A minibinder for the bacterial regulatory protein HvrA

The starting design was a 71-residue, three-helix minibinder, modelled against a helical stretch and the adjoining loops of the bacterial trans-acting regulatory protein HvrA. Every structure and binding outcome here came from computation, and none from experiment.

Target sequence: MSAIELDTMSLDELKKLRKDVDAAIKSFEDRKKKAALAELEAKAAELGFNLSDLTGAAAKGRKVNPPKYRHPENPETTWSGRGRQPDWFKEALAAGTKPEDMLIVKA

Starting binder: SPEGRREIEEAREYLRALARVPRPTIEDVIIALIYIGSVAGRLWDEFTVAESEEHVAFLITILRNWARANQ

Folding the sequences together gives this model.
């Protein structure tokens, strides 16, 4: 459609076209984002993860604060670094352990 | 929203840092998946296509690093 053909359209026709183009752009963006997620799901499945159980159930409207620190002796015990310090974290500090030595993700 | 933008950036930085860990634990992998699932599910319309692709690329890297360390 040339620029000359656009100039012959009524205002209502132009508004409809803009709305249809906006919807198509939104649909294209959603398809691209879903394709990226499908790639992740495929890779996770290859490695034995059921991604729908991990992401779908956990993502239903709840905010997740990932753990930032791990207990020096019990790897299953963690703390997000937000809110009240757990007693184990205070005890580790008192024993001389530095916060950076308890980071899950080290610089 | 400003809060949503901040959460997306925090998630990206977390995933980028974890993607540099050569031997992530299985717990690191599971938590990263749950975390990004929560952010993406709540903030789907705030992610750009580029951001979605970048977050996924970091997660795939984390998975590959875990697989190499445990295979």
């Amino acid at each position: 459609m040339s620029a000359i053909e656009l100039d012959t359209m009524s205002l209502d026709e132009l508004k409809k076209l803009r709305k249809d183009v906006d919807a198509a752009i939104k649909s294209f963006e959603d398809r691209k984002k879903k394709a990226a997620l499908a790639e992740l799901e495929a890779k996770a499945a290859e490695l034995g993860f059921n991604l729908s159980d991990l992401t779908g159930a956990a993502a239903k409207g709840r905010k997740v604060n990932p753990p930032k620190y791990r207990h020096p002796e019990n790897p299953e015990t963690t703390w997000s670094g937000r809110g009240r310090q757990p007693d184990w974290f205070k005890e580790a500090l008192a024993a001389g352990t530095k916060p950076e030595d308890m980071l899950i993700v080290k610089a | 929203s400003p809060e949503g933008r901040r959460e997306i950036e925090e998630a990206r930085e977390y995933l980028r840092a974890l993607a540099r860990v050569p031997r992530p634990t299985i717990e690191d992998v599971i938590i990263a998946l749950i975390y990004i699932g929560s952010v993406a599910g709540r903030l789907w319309d705030e992610f750009t296509v580029a951001e979605s692709e970048e977050h996924v690329a970091f997660l795939i890297t984390i998975l590959r690093n875990w697989a190499r360390a445990n295979q």

The binder's third helix laid Val56, Leu59, Ile60 and Leu63 along a largely hydrophobic strip around the target's Leu40 and Leu47. Its second helix reached from target Phe49 to Lys33 and hydrogen-bonded to the backbone of target Arg62 and Val64. Its first helix met target Lys63, Pro66 and Arg82. Each candidate was made by replacing binder residues in the best design so far.

The first candidate, Glu10→Thr/Ser52→Asp, was predicted to be far less sticky toward the target. Glu10 had formed a salt bridge with target Arg82, and Ser52 had rested against target Lys33. The variant could not be placed reliably, so the cost of removing one charge could not be separated from that of adding another in close quarters.

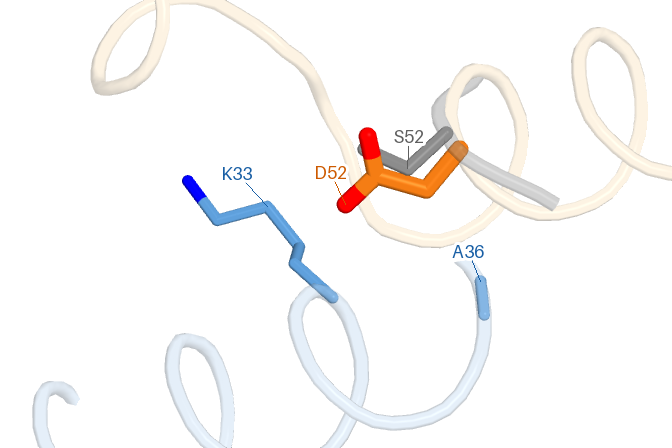
Ser52→Asp is overlaid on the earlier design's pose, with the old side chain gray, the new one orange, and target Lys33 and Ala36 blue. These views use one predicted model apiece and draw its polar contacts as dashes; some don't hold up in repeat predictions, and the text doesn't count them.

Arg42→Asp/Trp66→Ile weakened predicted affinity. Arg42 had lain along target Gly61, Arg62 and Lys63, bonding to that loop's backbone, while Trp66 had covered target Phe49. No dependable arrangement emerged afterward. A short aspartate may have lacked arginine's reach, and isoleucine offered no aromatic face, but either replacement could have been responsible.

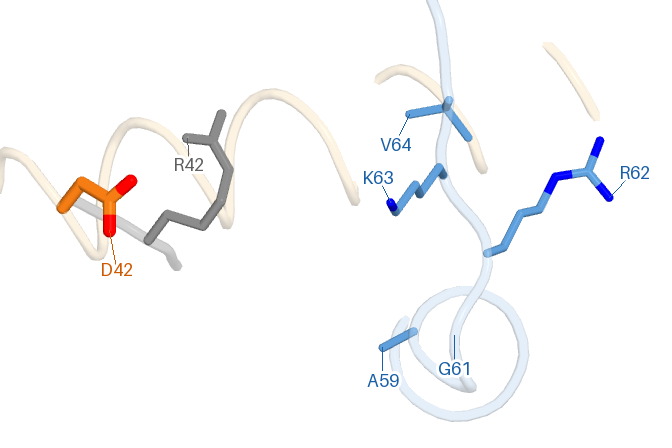
Arg42→Asp is shown beside target Gly61, Arg62, Lys63 and Val64.

Modelled binding by the Asp45→Leu candidate trailed far behind that of the starting design. Asp45, at the end of the second helix, had paired with target Lys26, though it also sat near the like-charged target Asp30. With leucine, the complex became uncertain. A greasy side chain probably suited this charged neighbourhood poorly.

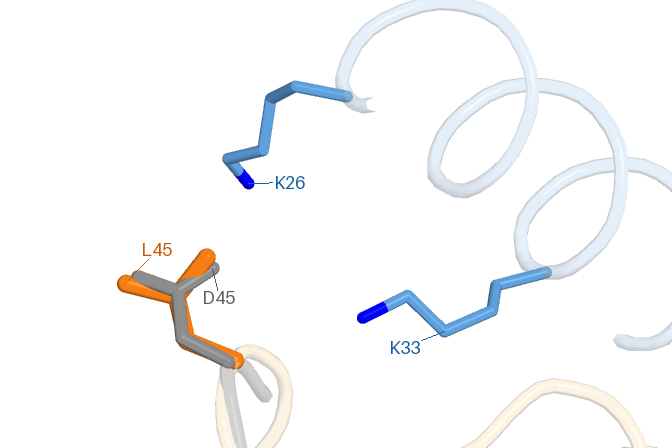
Asp45→Leu is laid onto the earlier design's pose near target Lys26 and Lys33.

Ile26→Arg made the binder far stickier in the prediction, and this became the best design so far. Near the start of the second helix, both residues leaned on target Phe49. Binder Ile30 now joined them there, while Ile60 lost touch with target Leu40 and Lys43. Arginine can lay its long stem against a ring and leave its charged tip in water, which may have helped, but the contacts did not explain so large a gain.

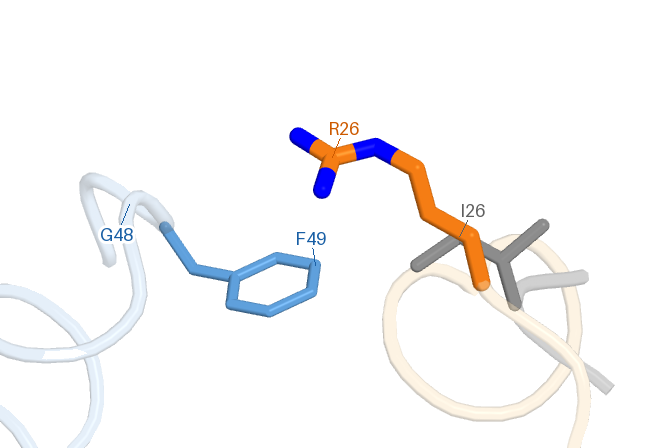
Ile26→Arg appears with target Gly48 and Phe49.

Trp44→Thr lowered the computed affinity. Late in the second helix, tryptophan had spread across target Lys33, Lys34 and Leu37, with hydrogen bonds to target Asp30 and Lys33. Threonine only grazed that Lys33, and binder Glu10 also lost its salt bridge. The small side chain apparently could not cover the leucine and the lysine stems as a broad ring had.

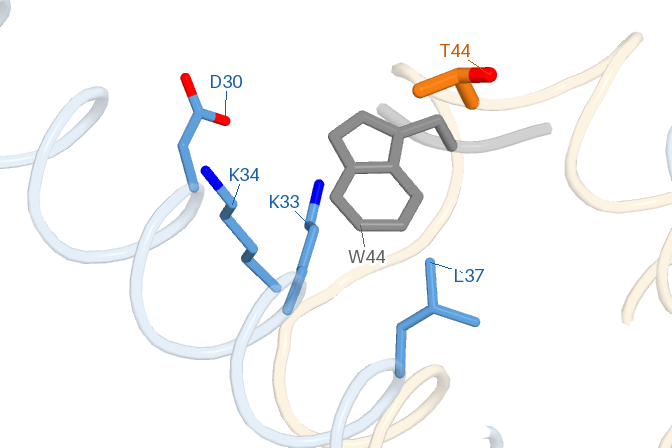
Trp44→Thr is drawn among target Asp30, Lys33, Lys34 and Leu37.

Predicted binding with Val49→Arg/Leu63→Trp fell far short of the best design so far. In the third helix, Val49 had touched target Glu29 and Lys32, and Leu63 had nestled among target Lys43, Ala44, Leu47 and Phe49. The variant had no trustworthy placement. Tryptophan may have overfilled that hollow, although the arginine could also have contributed.

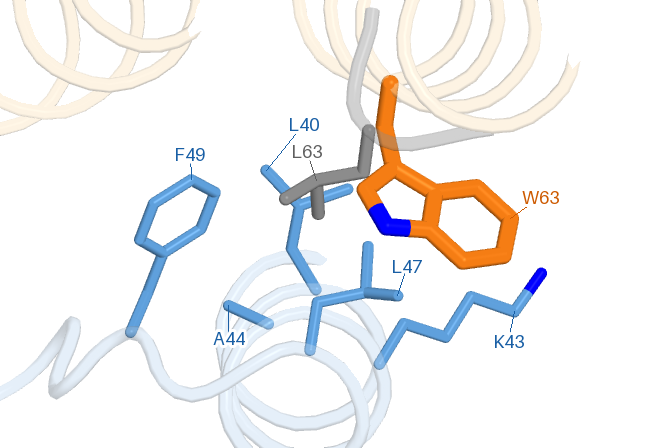
Leu63→Trp is shown with target Leu40, Lys43, Ala44, Leu47 and Phe49.

Tyr35→Trp/Ile60→Phe left the modelled binder about as sticky as before, and was not kept. At position 35, in the second helix, tryptophan held on to target Pro66 but gave up Val64. Phenylalanine reached target Glu39, Leu40 and Lys43, where isoleucine had met only Glu39. The larger rings seemed to be accommodated, though opposing effects might have cancelled.

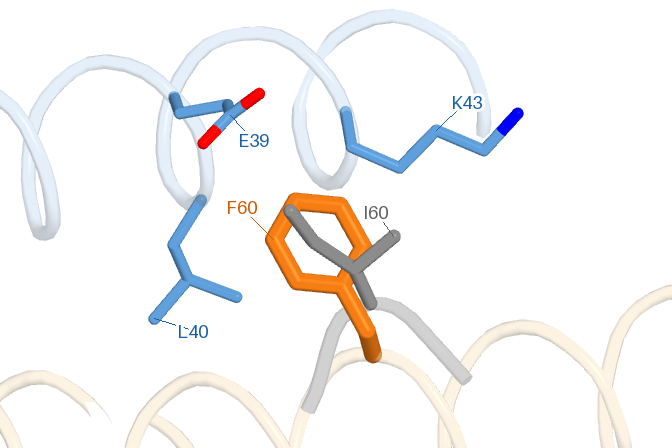
Ile60→Phe appears beside target Glu39, Leu40 and Lys43.

Glu27→Tyr/Ile31→Gly improved predicted affinity, and both second-helix replacements were carried forward. Glu27 had lacked a steady partner, whereas tyrosine settled against target Pro75 and Glu76. Ile31 had contacted target Pro66 and Pro67, and glycine merely brushed the latter. Binder Tyr14 now met that Pro67 and bonded to its backbone, and Leu18 reached target Val105, although Glu10 lost its salt bridge and Trp44 left target Leu37. Glycine may have made room for the target loop, and removing an acid near target Glu76 may have helped, but neither was tested alone.

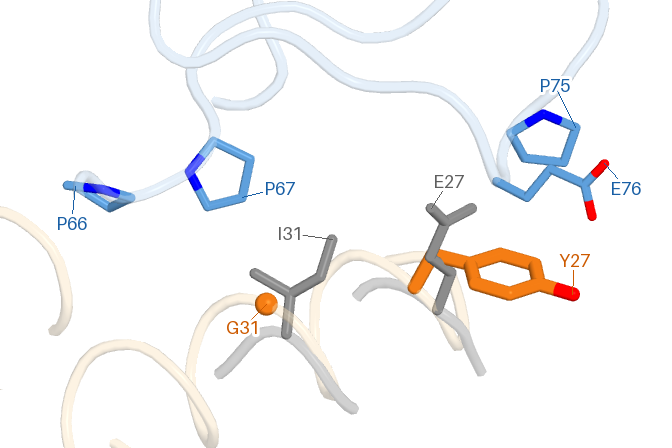
Glu27→Tyr/Ile31→Gly is shown with target Pro66, Pro67, Pro75 and Glu76.

Computed binding by the Tyr27→Asn candidate resembled that of the best design so far. Asparagine gave up the ring's contact with target Pro75 but hydrogen-bonded to target Glu76, including its backbone. Polar bonding apparently stood in for aromatic packing. With no advantage to the exchange, tyrosine stayed.

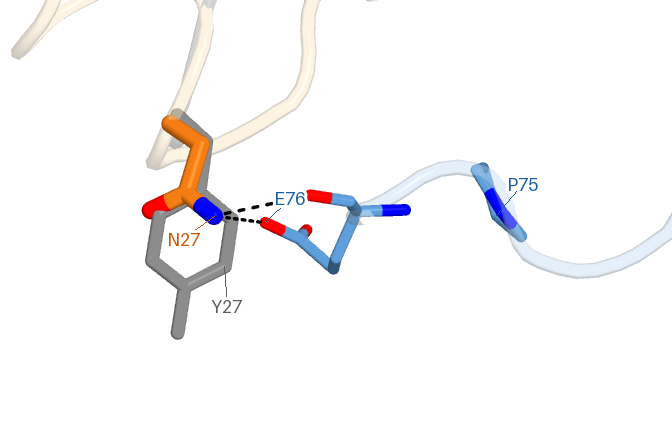
Tyr27→Asn is drawn next to target Pro75 and Glu76.

Tyr14→Leu/Thr48→Asp rendered the binder far less sticky in the model. Leucine, in the first helix, touched target Val105, abandoning tyrosine's contacts with target Pro66 and Pro67 and its hydrogen bond to their loop. Binder Leu18, Tyr27 and Ile30 lost contacts too. Loop position 48 only skimmed target Lys33 before and after, so losing the tyrosine was the likelier cause, though it was not isolated.

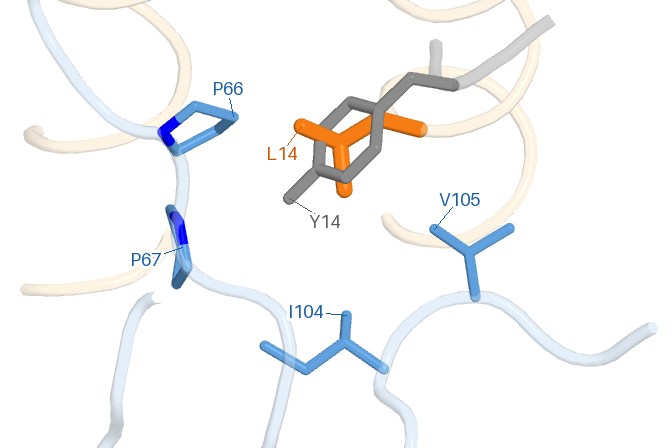
Tyr14→Leu appears with target Pro66, Pro67, Ile104 and Val105.

Leu18→Val/Arg26→Tyr left the expected affinity essentially unchanged, and was set aside. The shorter valine scarcely reached target Val105, which suggested that this first-helix contact mattered little. Tyrosine lay against target Phe49 as arginine had, and likewise offered a flat surface with a polar end.

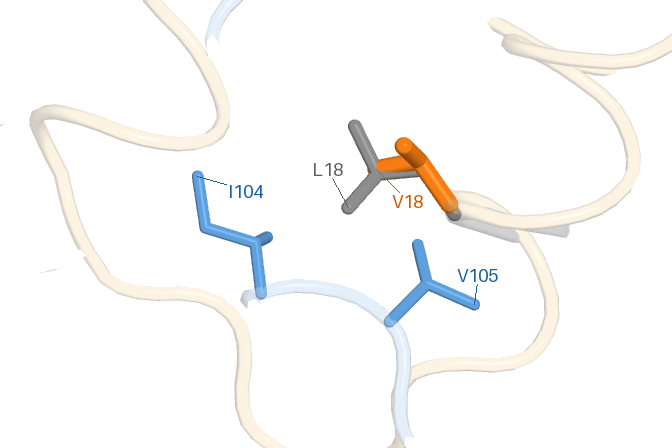
Leu18→Val is shown near target Ile104 and Val105.

With Arg26→Leu, predicted binding dropped far below that of the best design so far. Leucine still touched target Phe49, but binder Tyr14 lost its packing against target Pro67, Ile30 left target Leu54, and Arg64 approached the like-charged target Lys43. The local contact did not explain the drop. Taken with isoleucine, arginine and tyrosine, the result suggested that position 26 favored a long, polar-tipped side chain over a branched hydrocarbon.

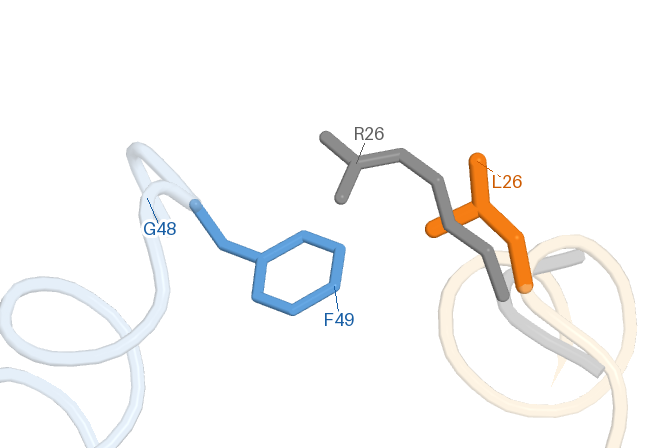
Arg26→Leu is drawn beside target Gly48 and Phe49.

Glu7→Trp/Thr25→Trp was computed to make the binder much less sticky. Glu7, in the first helix, had lightly touched target Lys63, and Thr25, in the following loop, had rested on target Pro75. No reliable complex was found with the tryptophans. Crowding against the target's loops was plausible, but could not be assigned to either site.

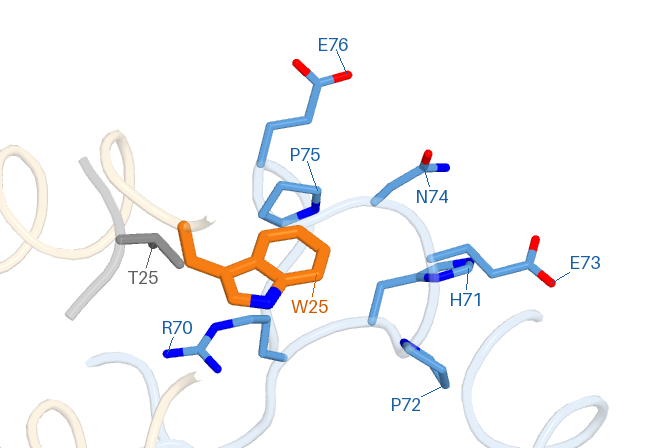
Thr25→Trp is superimposed on the earlier design's pose beside the target stretch from Arg70 to Glu76.

Tyr27→Phe kept predicted affinity about where it was, and tyrosine again stayed. Phenylalanine met the same target residues, Pro75 and Glu76. Because the two side chains differ only by a hydroxyl, that group appeared to contribute little here.

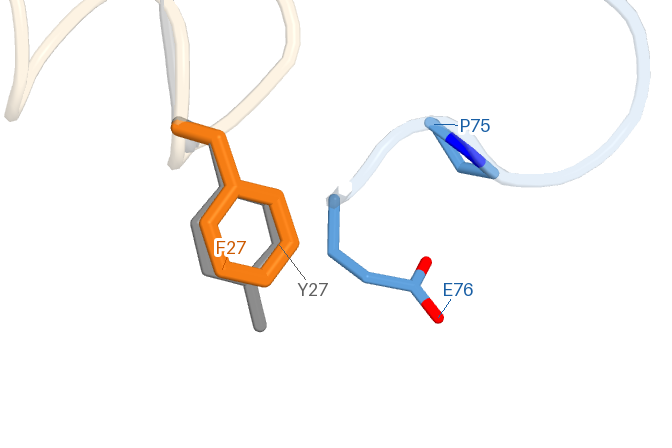
Tyr27→Phe appears alongside target Pro75 and Glu76.

Modelled binding by Thr25→Ser/Trp44→Phe roughly matched that of the best design so far, which was retained. Serine made only glancing contact with target Arg70 and Pro75. Phenylalanine lost tryptophan's hydrogen bond to target Asp30, yet covered target Asp30, Lys33, Lys34 and Leu37 and kept the backbone bond. Set against the earlier threonine, this implied that the ring at position 44 mattered more than the side-chain hydrogen bond.

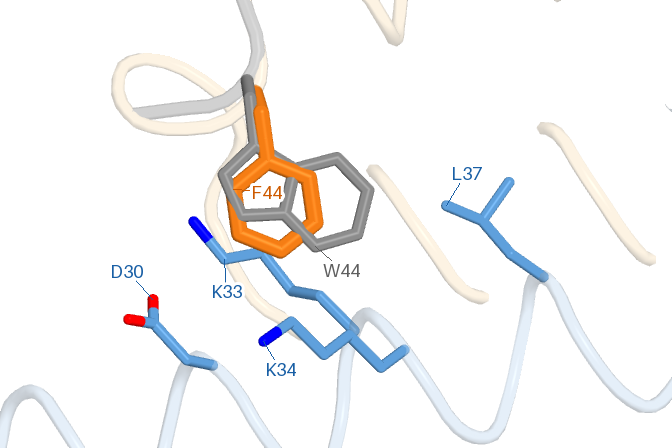
Trp44→Phe is shown among target Asp30, Lys33, Lys34 and Leu37.

Asp28→Leu/Tyr35→Met gave a binder expected to be far less sticky. In the second helix, Asp28 had formed a salt bridge with target Arg70, and Tyr35 had lain against target Pro66. The variant's position on the target was uncertain. Leucine could not pair with a charge and methionine had no ring to offer the proline, so either loss might have mattered.

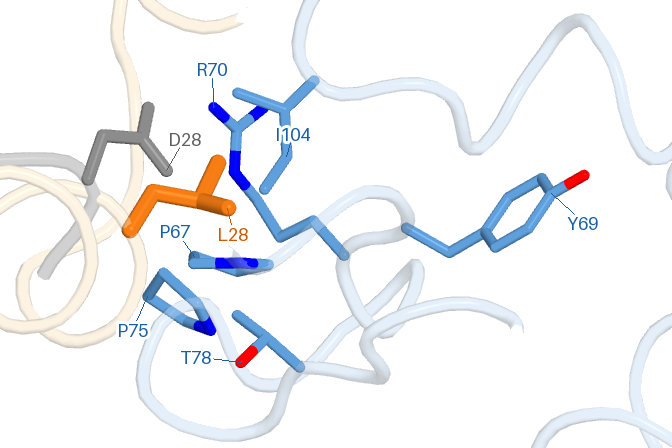
Asp28→Leu is laid onto the earlier design's pose near target Pro67, Tyr69, Arg70 and Pro75.

Ile34→Arg/Ile36→Phe raised predicted affinity, and both second-helix replacements were kept. Ile34 had sat against target Leu54 and Val64, which arginine hardly touched. Ile36 had lacked a steady contact, whereas phenylalanine reached target Leu40. Elsewhere, binder Glu7 gained a salt bridge with target Lys63, Trp44 lost its hold on target Asp30 and Lys34, and Asp45 lost its bridge to target Lys26, which was therefore apparently dispensable. Extra hydrophobic cover and the new charge pair may have outweighed the losses, but neither replacement could be credited alone.

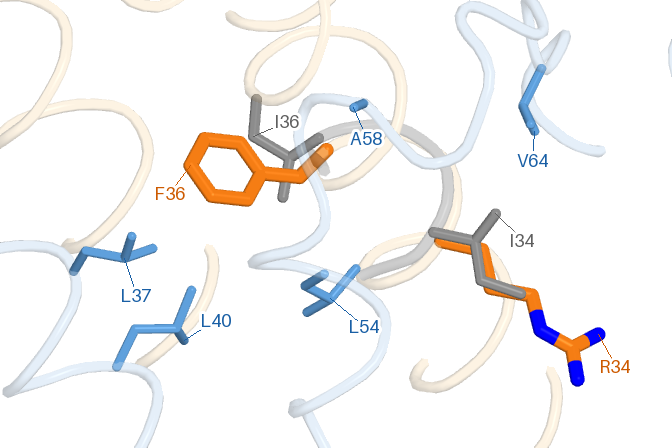
Ile34→Arg/Ile36→Phe is drawn with target Leu37, Leu40, Leu54 and Val64.

That candidate was the best overall. It carried Ile26→Arg/Glu27→Tyr/Ile31→Gly/Ile34→Arg/Ile36→Phe, had a confidently modelled interface, and was predicted to bind far better than the start.

Final binder: SPEGRREIEEAREYLRALARVPRPTRYDVIGALRYFGSVAGRLWDEFTVAESEEHVAFLITILRNWARANQ

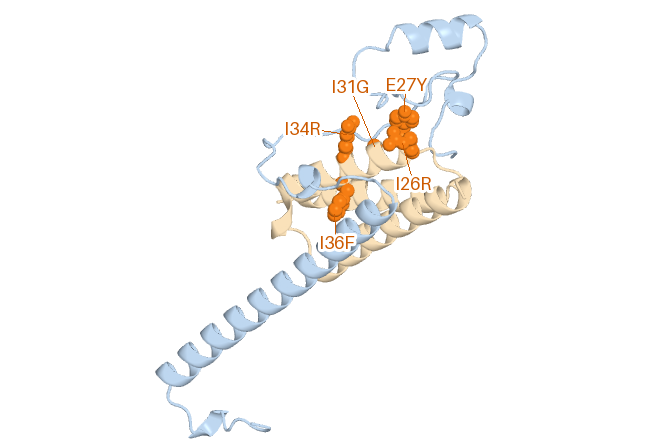
The whole final complex shows the target in pale blue and the binder in pale orange, with side chains that differ from the start as orange spheres.

So what did this target want from a binder? The predictions favored hydrophobic cover over its Leu40, Leu47 and Phe49, supplied by binder positions 29, 30, 33 and 36 together with 56, 59, 60, 63 and 66. At the edge of that patch, binder position 26 did well with arginine, and apparently with tyrosine. Near target Lys33, binder position 44 called for an aromatic ring.

Along the target's loops, the favored designs set binder Tyr14 and an aromatic residue 35 against the prolines, with glycine nearby at 31. They also kept Ser38 bonded to the target backbone and Asp28 paired with target Arg70, while binder position 27 accepted tyrosine, phenylalanine or asparagine.

The predictions argued against isoleucine or leucine at binder position 26, threonine at 44 and leucine at 45. Less certainly, because the replacements came in pairs, they also warned against tryptophan at 25 or 63, aspartate at 42 or 52, and giving up Tyr14 or Asp28.